Biochemist: A methionine on one of the target's helices sits among several residues of our antibody's heavy chain. The target is a DUF3658 domain-containing protein from Pseudomonadota, possibly just one domain of it.

The target sequence: MDEDELPDPDPTPEQMRAFQALSPADIAEMDRRLLSHASTRFRKVAYVVGMSMMEKDDRFKGIFDIFFARRVAELVKAGRLESQGDLRRMRYSEVRLPEK

The starting Fv, with heavy (HC) and light (LC) chains each numbered sequentially: VH: QVQLQQSGAEVKKPGESLKISCKGSGYTSANQFIGWVRQMPGKGLEWMGIISLDYGGTRYSPSFQGQVTISADKSISTAYMQWSSLKASDTAMYYCARITIEEGDDDLYIDETITIIWGQGTMVTVSS VL: DIQMTQSPSTLSASVGDRVTITCRASQSVDFFLAWYQQKPGKAPKLLIYQIGNSQSGVPSRFSGSESGTEFTLTISSLQPDDFATYYCQQFSFSSSTFGQGTKLEIK

Folding the sequences together gives this model.
């Protein structure tokens, strides 16, 4: 198996519990941040995730990048982002905002 | 041209507090960060944490979470690292680095370029 | 949470030798992989950024490359000024990691 093709790591049980404790309002805020860092030009999912994690406040302090990446996949599934590459690998995929 | 100036060397006793600074000569673009690196005497480089100058968020390396506080004052282009209670094991050289992410101008892709500028270091000595 | 495993920890070589220093990442690295040179009592000096791009003023004998998650710094013909400690660094916005360092010593 080529190491470049490995998916992002699965979460630990502790990481999963932190994510599962998030409210619908928290999920909406994650999505807002992710969309705000995307543009009409393709850009790396890892960038969009990283910038979303670096916004001010401690709201997502215990929430790892893989959960932000999972929200990116949900936004693509919902048609709010367009993607290319393998979304299970945030460093090998890109997203952009769709045209209206 | 951006230059980083760190505060001067410190000699402290265990249990004392300390705040060291890292001042940039210019703050001109989005996507700038200040990272902090520790180097214990005779040891390698250790990443401690980072702060976004634009967004204000901080992230710490696991071994430093809860051990230090990273902060910034954007209005004077200065980042800080602060200890509430120093230990002898905090004796080390502390570097700051400014990380700037520049965006390319291609019509279809945003290609990022990362520029890093290091401060000169602040030696912190904690001894009884 | 990307770990960087750097090897070798110490490397002895002579002026004129070609040497390689390797860092292996535990995960993919796509934003920033850098190589630094550090001499005693000095701040680290950036040599290579974004895997293979030379920093301004760095001699052409320094080059960086990748294969998968393995990253290599090559010095094609050692000069006396090159005896130092070398570090790799990955940066992913919320975290960063250095390799443990390679001390390059005169044989």
């Amino acid at each position: 198996m080529d190491e470049d093709e490995l998916p992002d790591p699965d979460p630990t049980p502790e990481q999963m519990r932190a994510f599962q404790a998030l409210s619908p309002a928290d999920i909406a805020e994650m999505d807002r941040r992710l969309l705000s860092h995307a543009s009409t030009r393709f850009r790396k999912v890892a960038y969009v995730v990283g910038m979303s994690m670096m916004e001010k406040d401690d709201r997502f302090k215990g929430i790892f990048d893989i959960f932000f990446a999972r929200r990116v996949a949900e936004l693509v599934k919902a048609g709010r982002l367009e993607s290319q590459g393998d979304l299970r690998r945030m460093r090998y995929s890109e997203v952009r905002l769709p045209e209206k | 041209q951006v230059q980083l100036q760190q505060s001067g060397a410190e000699v402290k006793k265990p249990g004392e507090s300390l705040k060291i600074s890292c001042k940039g000569s210019g703050y001109t673009s989005a996507n700038q960060f200040i990272g902090w690196v520790r180097q214990m005497p005779g040891k390698g480089l250790e990443w401690m944490g980072i702060i976004s100058l634009d967004y204000g968020g901080t992230r710490y390396s696991p071994s430093f979470q809860g051990q230090v506080t990273i902060s910034a004052d954007k209005s004077i282009s200065t980042a800080y690292m602060q200890w509430s209670s120093l230990k002898a094991s905090d004796t080390a050289m502390y570097y700051c680095a400014r990380i700037t992410i520049e965006e390319g101008d291609d019509d279809l892709y945003i290609d990022e370029t990362i520029t890093i500028i290091w401060g000169q270091g602040t030696m912190v000595t904690v001894s009884s | 949470d990307i770990q960087m495993t750097q090897s070798p920890s110490t490397l002895s070589a002579s002026v004129g030798d070609r040497v390689t220093i390797t860092c292996r990442a535990s995960q993919s690295v796509d934003f920033f992989l850098a190589w630094y040179q550090q001499k005693p009592g000095k701040a680290p000096k950036l040599l290579i950024y974004q895997i293979g791009n030379s920093q301004s003023g760095v001699p052409s004998r320094f080059s960086g490359s990748e294969s998968g998650t393995e990253f290599t710094l090559t010095i094609s013909s050692l000069q006396p000024d090159d005896f130092a400690t070398y570090y790799c660094q990955q940066f992913s916005f919320s975290s960063s990691t250095f390799g443990q360092g390679t001390k390059l010593e005169i044989k």

Structural biologist: That is target Met54. Every structure here, and every verdict on binding, is computed rather than measured.

Biochemist: HC Asp107, in CDR-H3, only grazes target Arg41. If we introduce D107K, should we expect improvement?

Structural biologist: No, expect no meaningful change. Lysine grazes Arg41 too, so the position seems too peripheral for charge to matter.

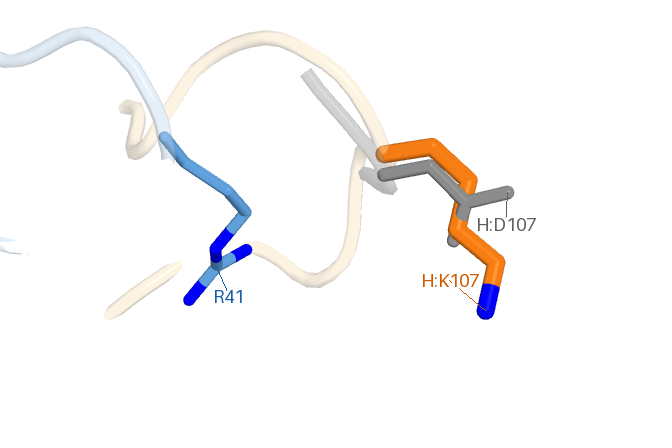
HC D107K near target Arg41, with the old side chain gray, the new one orange and the target blue. The close-ups each come from a single predicted structure, whose polar contacts are dashed; the text goes by what most predictions agree on, which may be fewer bonds.

Biochemist: HC Tyr109 lies against target Phe42 and Glu94 and hydrogen-bonds to Gln84. HC Glu112 forms a salt bridge with target Arg43 and touches Tyr47. Would Y109T+E112K be a stronger or weaker candidate?

Structural biologist: Neither; it seems equivalent. The pose shifts, both new residues hardly reach the target, and CDR-H3 loses backbone bonds to Arg41 and Phe42. New contacts elsewhere may compensate.

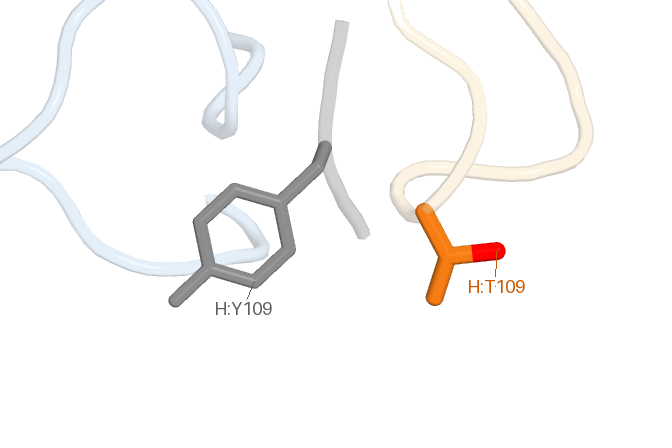
HC Y109T, with the old binder laid onto the new pose and no target residue close enough to draw.

Biochemist: HC Asp105 skims target Arg41, and HC Asp106 bonds to it through the backbone. True or false: D105Q+D106N would boost predicted affinity.

Structural biologist: False; it stays level. Gln105 has no steady contact, while Asn106 keeps the bond, which presumably needs no acidic side chain.

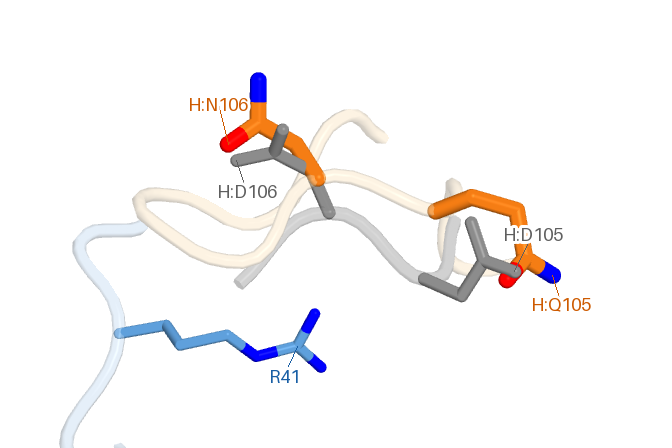
HC D105Q+D106N beside target Arg41.

Biochemist: LC Val29, in CDR-L1, brushes target Arg91. Should we expect V29I to help?

Structural biologist: No, expect much the same binding. Isoleucine only brushes Arg91 and Tyr92, so its extra carbon probably buries little.

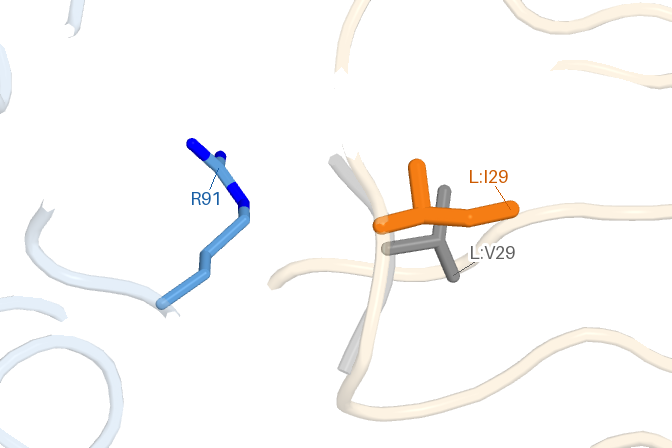
LC V29I beside target Arg91.

Biochemist: HC Gly104 makes a backbone hydrogen bond to target Arg41. Is G104S stronger or weaker?

Structural biologist: It seems equivalent. Serine has no steady target contact, suggesting that this bond is dispensable.

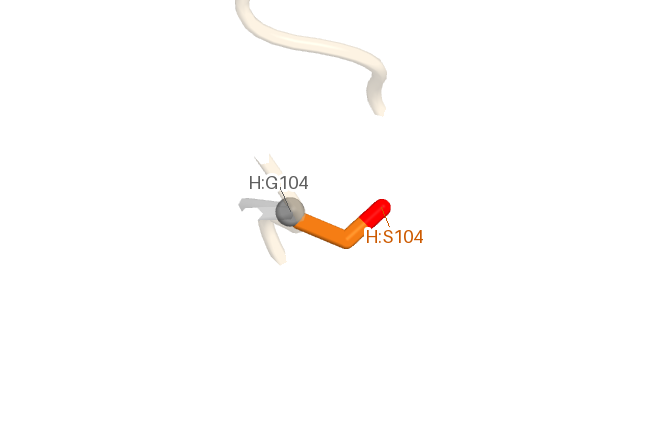
HC G104S, with no target residue close enough to draw.

Biochemist: HC Arg59, in CDR-H2, rests on target Met53 and Met54 and bonds to the backbone of Met53 and Phe60. HC Ile110 touches target Arg41 and Arg43 and pairs backbones with Phe42. True or false: R59G+I110Y would raise predicted affinity.

Structural biologist: False; it falls sharply, and the complex cannot be modelled with confidence. Glycine removes a long side chain from the methionines, and tyrosine may crowd the Arg41 loop. Either or both could be responsible.

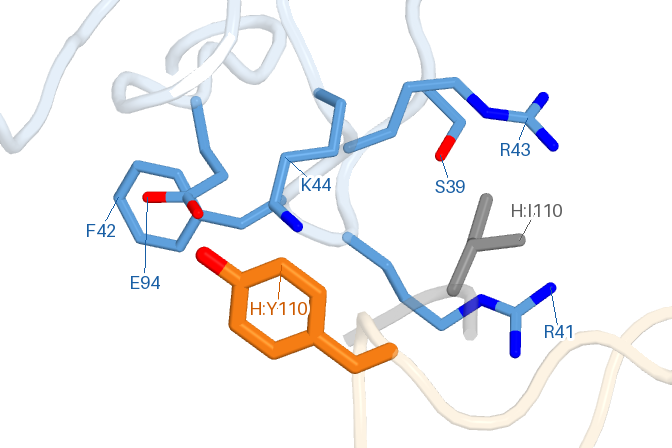
HC I110Y laid onto the earlier design's pose, near target Arg41, Phe42 and Arg43.

Biochemist: HC Tyr55 contacts target His37, Met51 and Glu55 and pairs backbones with Lys56. If we alter it along with HC Arg59, as Y55F+R59K, should we expect improvement?

Structural biologist: No, expect no real change. Phenylalanine keeps all but the Glu55 contact. Lysine loses arginine's hydrogen bonds but still covers Met53 and Met54, so packing may matter more at 59 than those bonds.

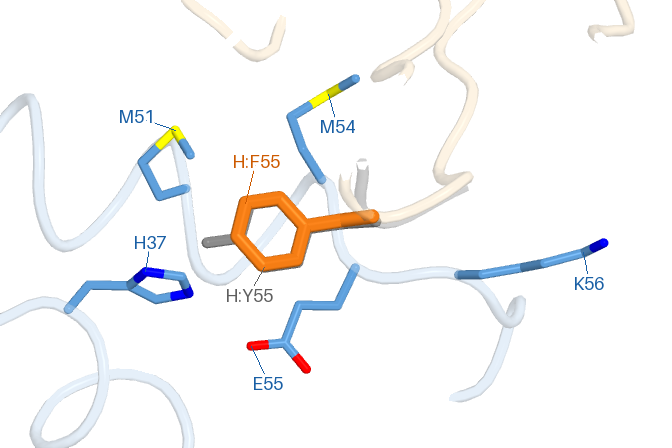
HC Y55F among target His37, Met51, Met54, Glu55 and Lys56.

Biochemist: Take HC Asp107 again, at the fringe of target Arg41, and HC Ile110, against Arg41, Phe42 and Arg43. Would D107E+I110A be stronger or weaker?

Structural biologist: Stronger, it seems, and it becomes the current lead. Glu107 remains peripheral. Ala110 keeps the Phe42 backbone bond and Arg43 contact but leaves Arg41. HC Leu108 now lies against target Phe42, and HC Glu112 trades its Arg43 salt bridge for a bond to the Lys44 backbone. A smaller residue may let the loop settle, though this step cannot separate the mutations.

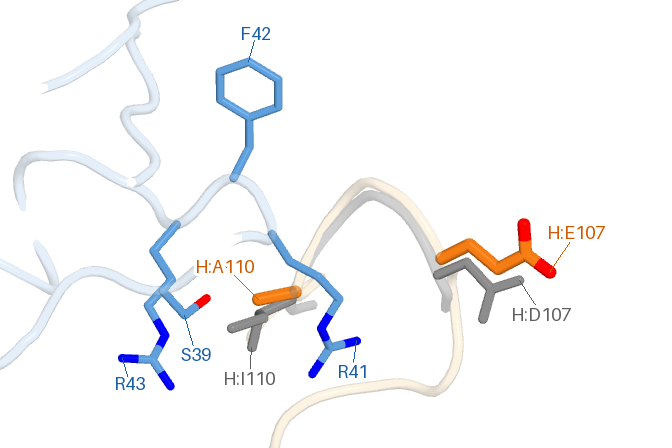
HC D107E+I110A beside target Ser39, Arg41, Phe42 and Arg43.

Biochemist: HC Tyr55 still touches target His37, Met51, Glu55 and Lys56. True or false: Y55H would boost the current lead's predicted affinity.

Structural biologist: False; it holds level. Histidine makes only glancing contacts there, and the structure doesn't explain why that costs so little.

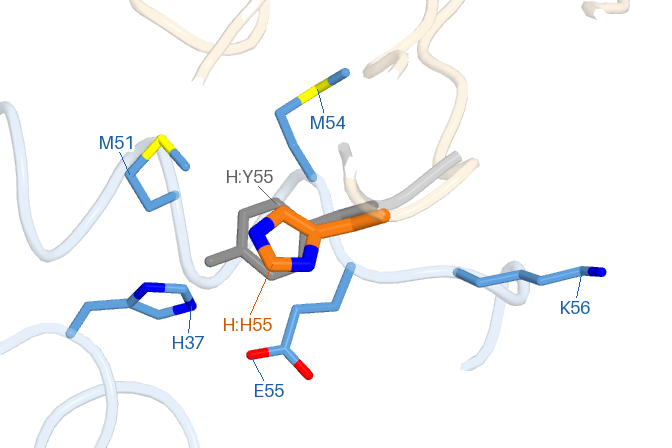
HC Y55H near target His37, Met51, Met54, Glu55 and Lys56.

Biochemist: HC Gly104 bonds to target Arg41, and HC Ala110 meets Phe42 and Arg43. Should we expect G104Y+A110I to improve things?

Structural biologist: No, expect a decline. Tyr104 finds no steady partner. Ile110 touches Arg41 again, while the Leu108 packing and the Glu112 bond to Lys44 disappear. That fits a preference for alanine at 110, but tyrosine may share the blame.

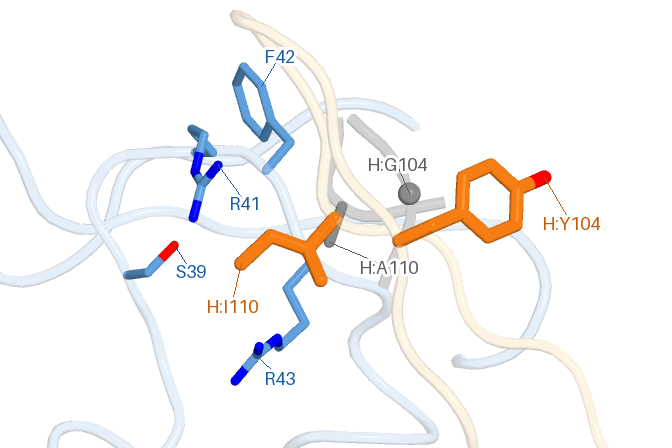
HC G104Y+A110I near target Ser39, Arg41, Phe42 and Arg43.

Biochemist: In the current lead, LC Ser28 just reaches target Leu6. Is S28A stronger or weaker?

Structural biologist: Neither, by prediction. Alanine rests against target Tyr92, apparently too small a contact to matter.

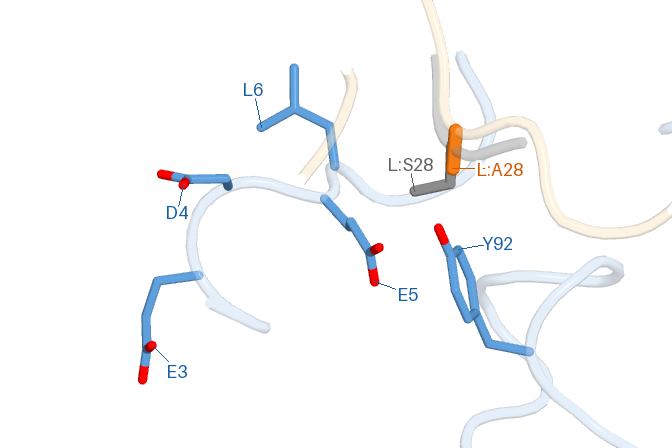
LC S28A near target Asp4, Leu6 and Tyr92.

Biochemist: HC Ser52 touches target Met54, and HC Gly57 pairs backbones with it. True or false: S52A+G57I would raise predicted affinity.

Structural biologist: False; it goes down. Ala52 still touches Met54, but Ile57 loses the backbone bond and meets target Lys56 and Asp57 instead. HC Tyr55 leaves His37 and Met51, and HC Asn31 loses its bond to Tyr47. I suspect that bulk at 57 displaces the loop, although it isn't tested alone.

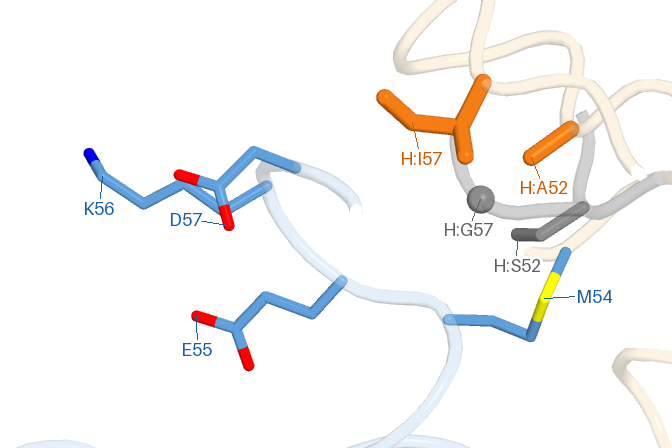
HC S52A+G57I beside target Met54, Glu55, Lys56 and Asp57.

Biochemist: HC Asn31, in CDR-H1, hydrogen-bonds to target Tyr47 and touches Met51, while HC Glu107 grazes Arg41. Should we expect a gain from N31T+E107D?

Structural biologist: No, expect no meaningful change. Threonine, also small and polar, makes both contacts, and Asp107 remains marginal. That hints that Ala110 drove the earlier gain.

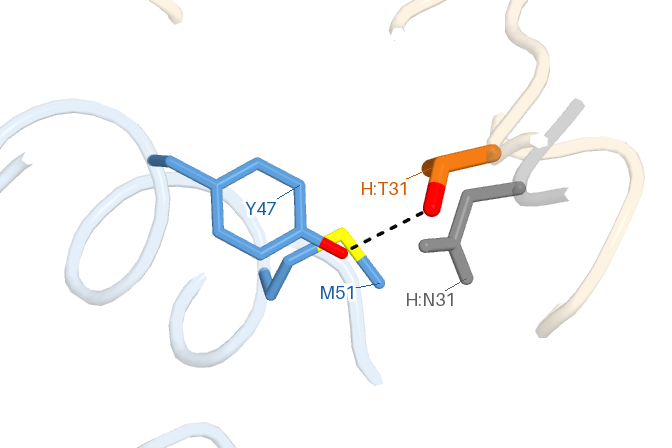
HC N31T beside target Tyr47 and Met51.

Biochemist: HC Gly57 has its backbone bond to target Met54, and HC Leu108 both bonds to and leans on target Phe42. Would G57Y+L108W be stronger or weaker?

Structural biologist: Weaker, it seems. Trp108 keeps the backbone bond but loses the packing. Tyr57 touches Met54 and Glu55 without glycine's bond, and HC Tyr55 loses His37, Met51 and its Lys56 bond. Both bulky replacements at 57 thus accompany a dislodged Tyr55, which points to glycine, though tryptophan could contribute here.

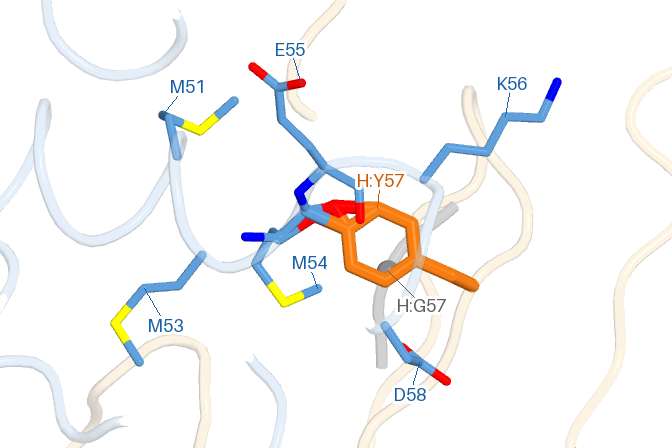
HC G57Y near target Met51, Met54, Glu55 and Lys56.

Biochemist: LC Asp30 makes only slight contact with target Ala46 and Arg91. True or false: D30I would boost predicted affinity.

Structural biologist: True, it goes up, and this becomes the current lead. Isoleucine nestles against target Pro9, Asp65 and Met90, and LC Phe31 gains contact with Gly50. In several earlier models, Asp30 sits near target Asp8 or Asp65. The mutation probably relieves that repulsion while burying nonpolar surface.

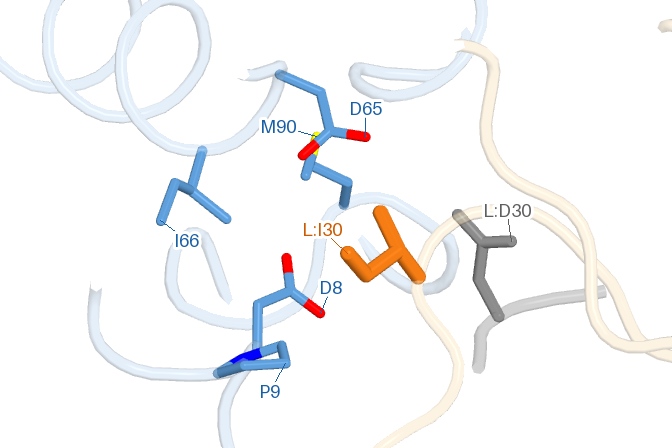
LC D30I, with the old binder laid onto the new pose, among target Asp8, Pro9, Asp65, Ile66 and Met90.

Biochemist: HC Asp105 still only skims target Arg41. If we introduce D105G, should we expect improvement?

Structural biologist: No, expect about the same. Glycine skims Arg41 too, and a few contacts elsewhere lapse. This side chain seems to contribute little.

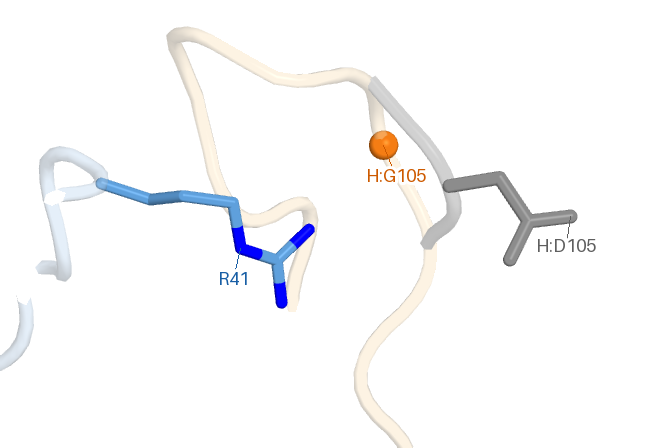
HC D105G near target Arg41.

Biochemist: Which design comes out best overall?

Structural biologist: The one carrying HC D107E+I110A and LC D30I. It is predicted to bind far better than the start, with a confidently modelled interface.

Its sequence: VH: QVQLQQSGAEVKKPGESLKISCKGSGYTSANQFIGWVRQMPGKGLEWMGIISLDYGGTRYSPSFQGQVTISADKSISTAYMQWSSLKASDTAMYYCARITIEEGDDELYADETITIIWGQGTMVTVSS VL: DIQMTQSPSTLSASVGDRVTITCRASQSVIFFLAWYQQKPGKAPKLLIYQIGNSQSGVPSRFSGSESGTEFTLTISSLQPDDFATYYCQQFSFSSSTFGQGTKLEIK

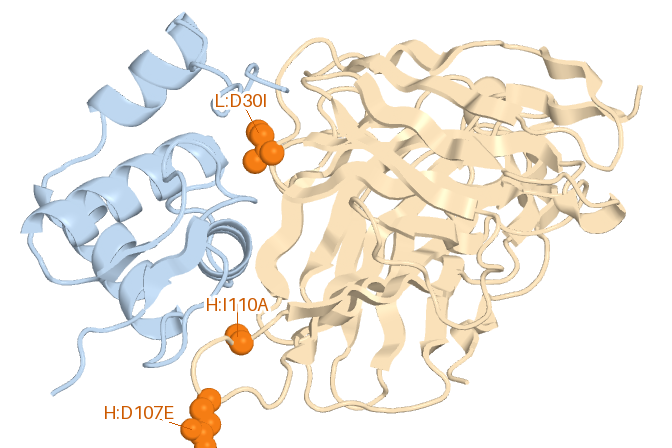
The final complex, with the target pale blue, the binder pale orange and side chains that differ from the start as orange spheres.

Biochemist: So what does this target want from a binder?

Structural biologist: The predictions favor covering its helical Met51, Met53 and Met54. HC Phe33 and Tyr55 contribute, with glycine at HC 57 for the backbone bond and a long side chain, arginine or lysine, at HC 59. A small polar residue at HC 31 suits target Tyr47.

Along target Arg41 to Lys44, they favor backbone pairing with Phe42 through leucine at HC 108 and, most likely, alanine at HC 110. The clearest single preference is at LC 30, for hydrophobic isoleucine over aspartate against target Pro9, Asp65 and Met90.

Expect little from changing charges at HC 105 to 107. Avoid an acid at LC 30 and, on the evidence of paired mutations, bulk at HC 57 or 110 and removal of the side chain at HC 59.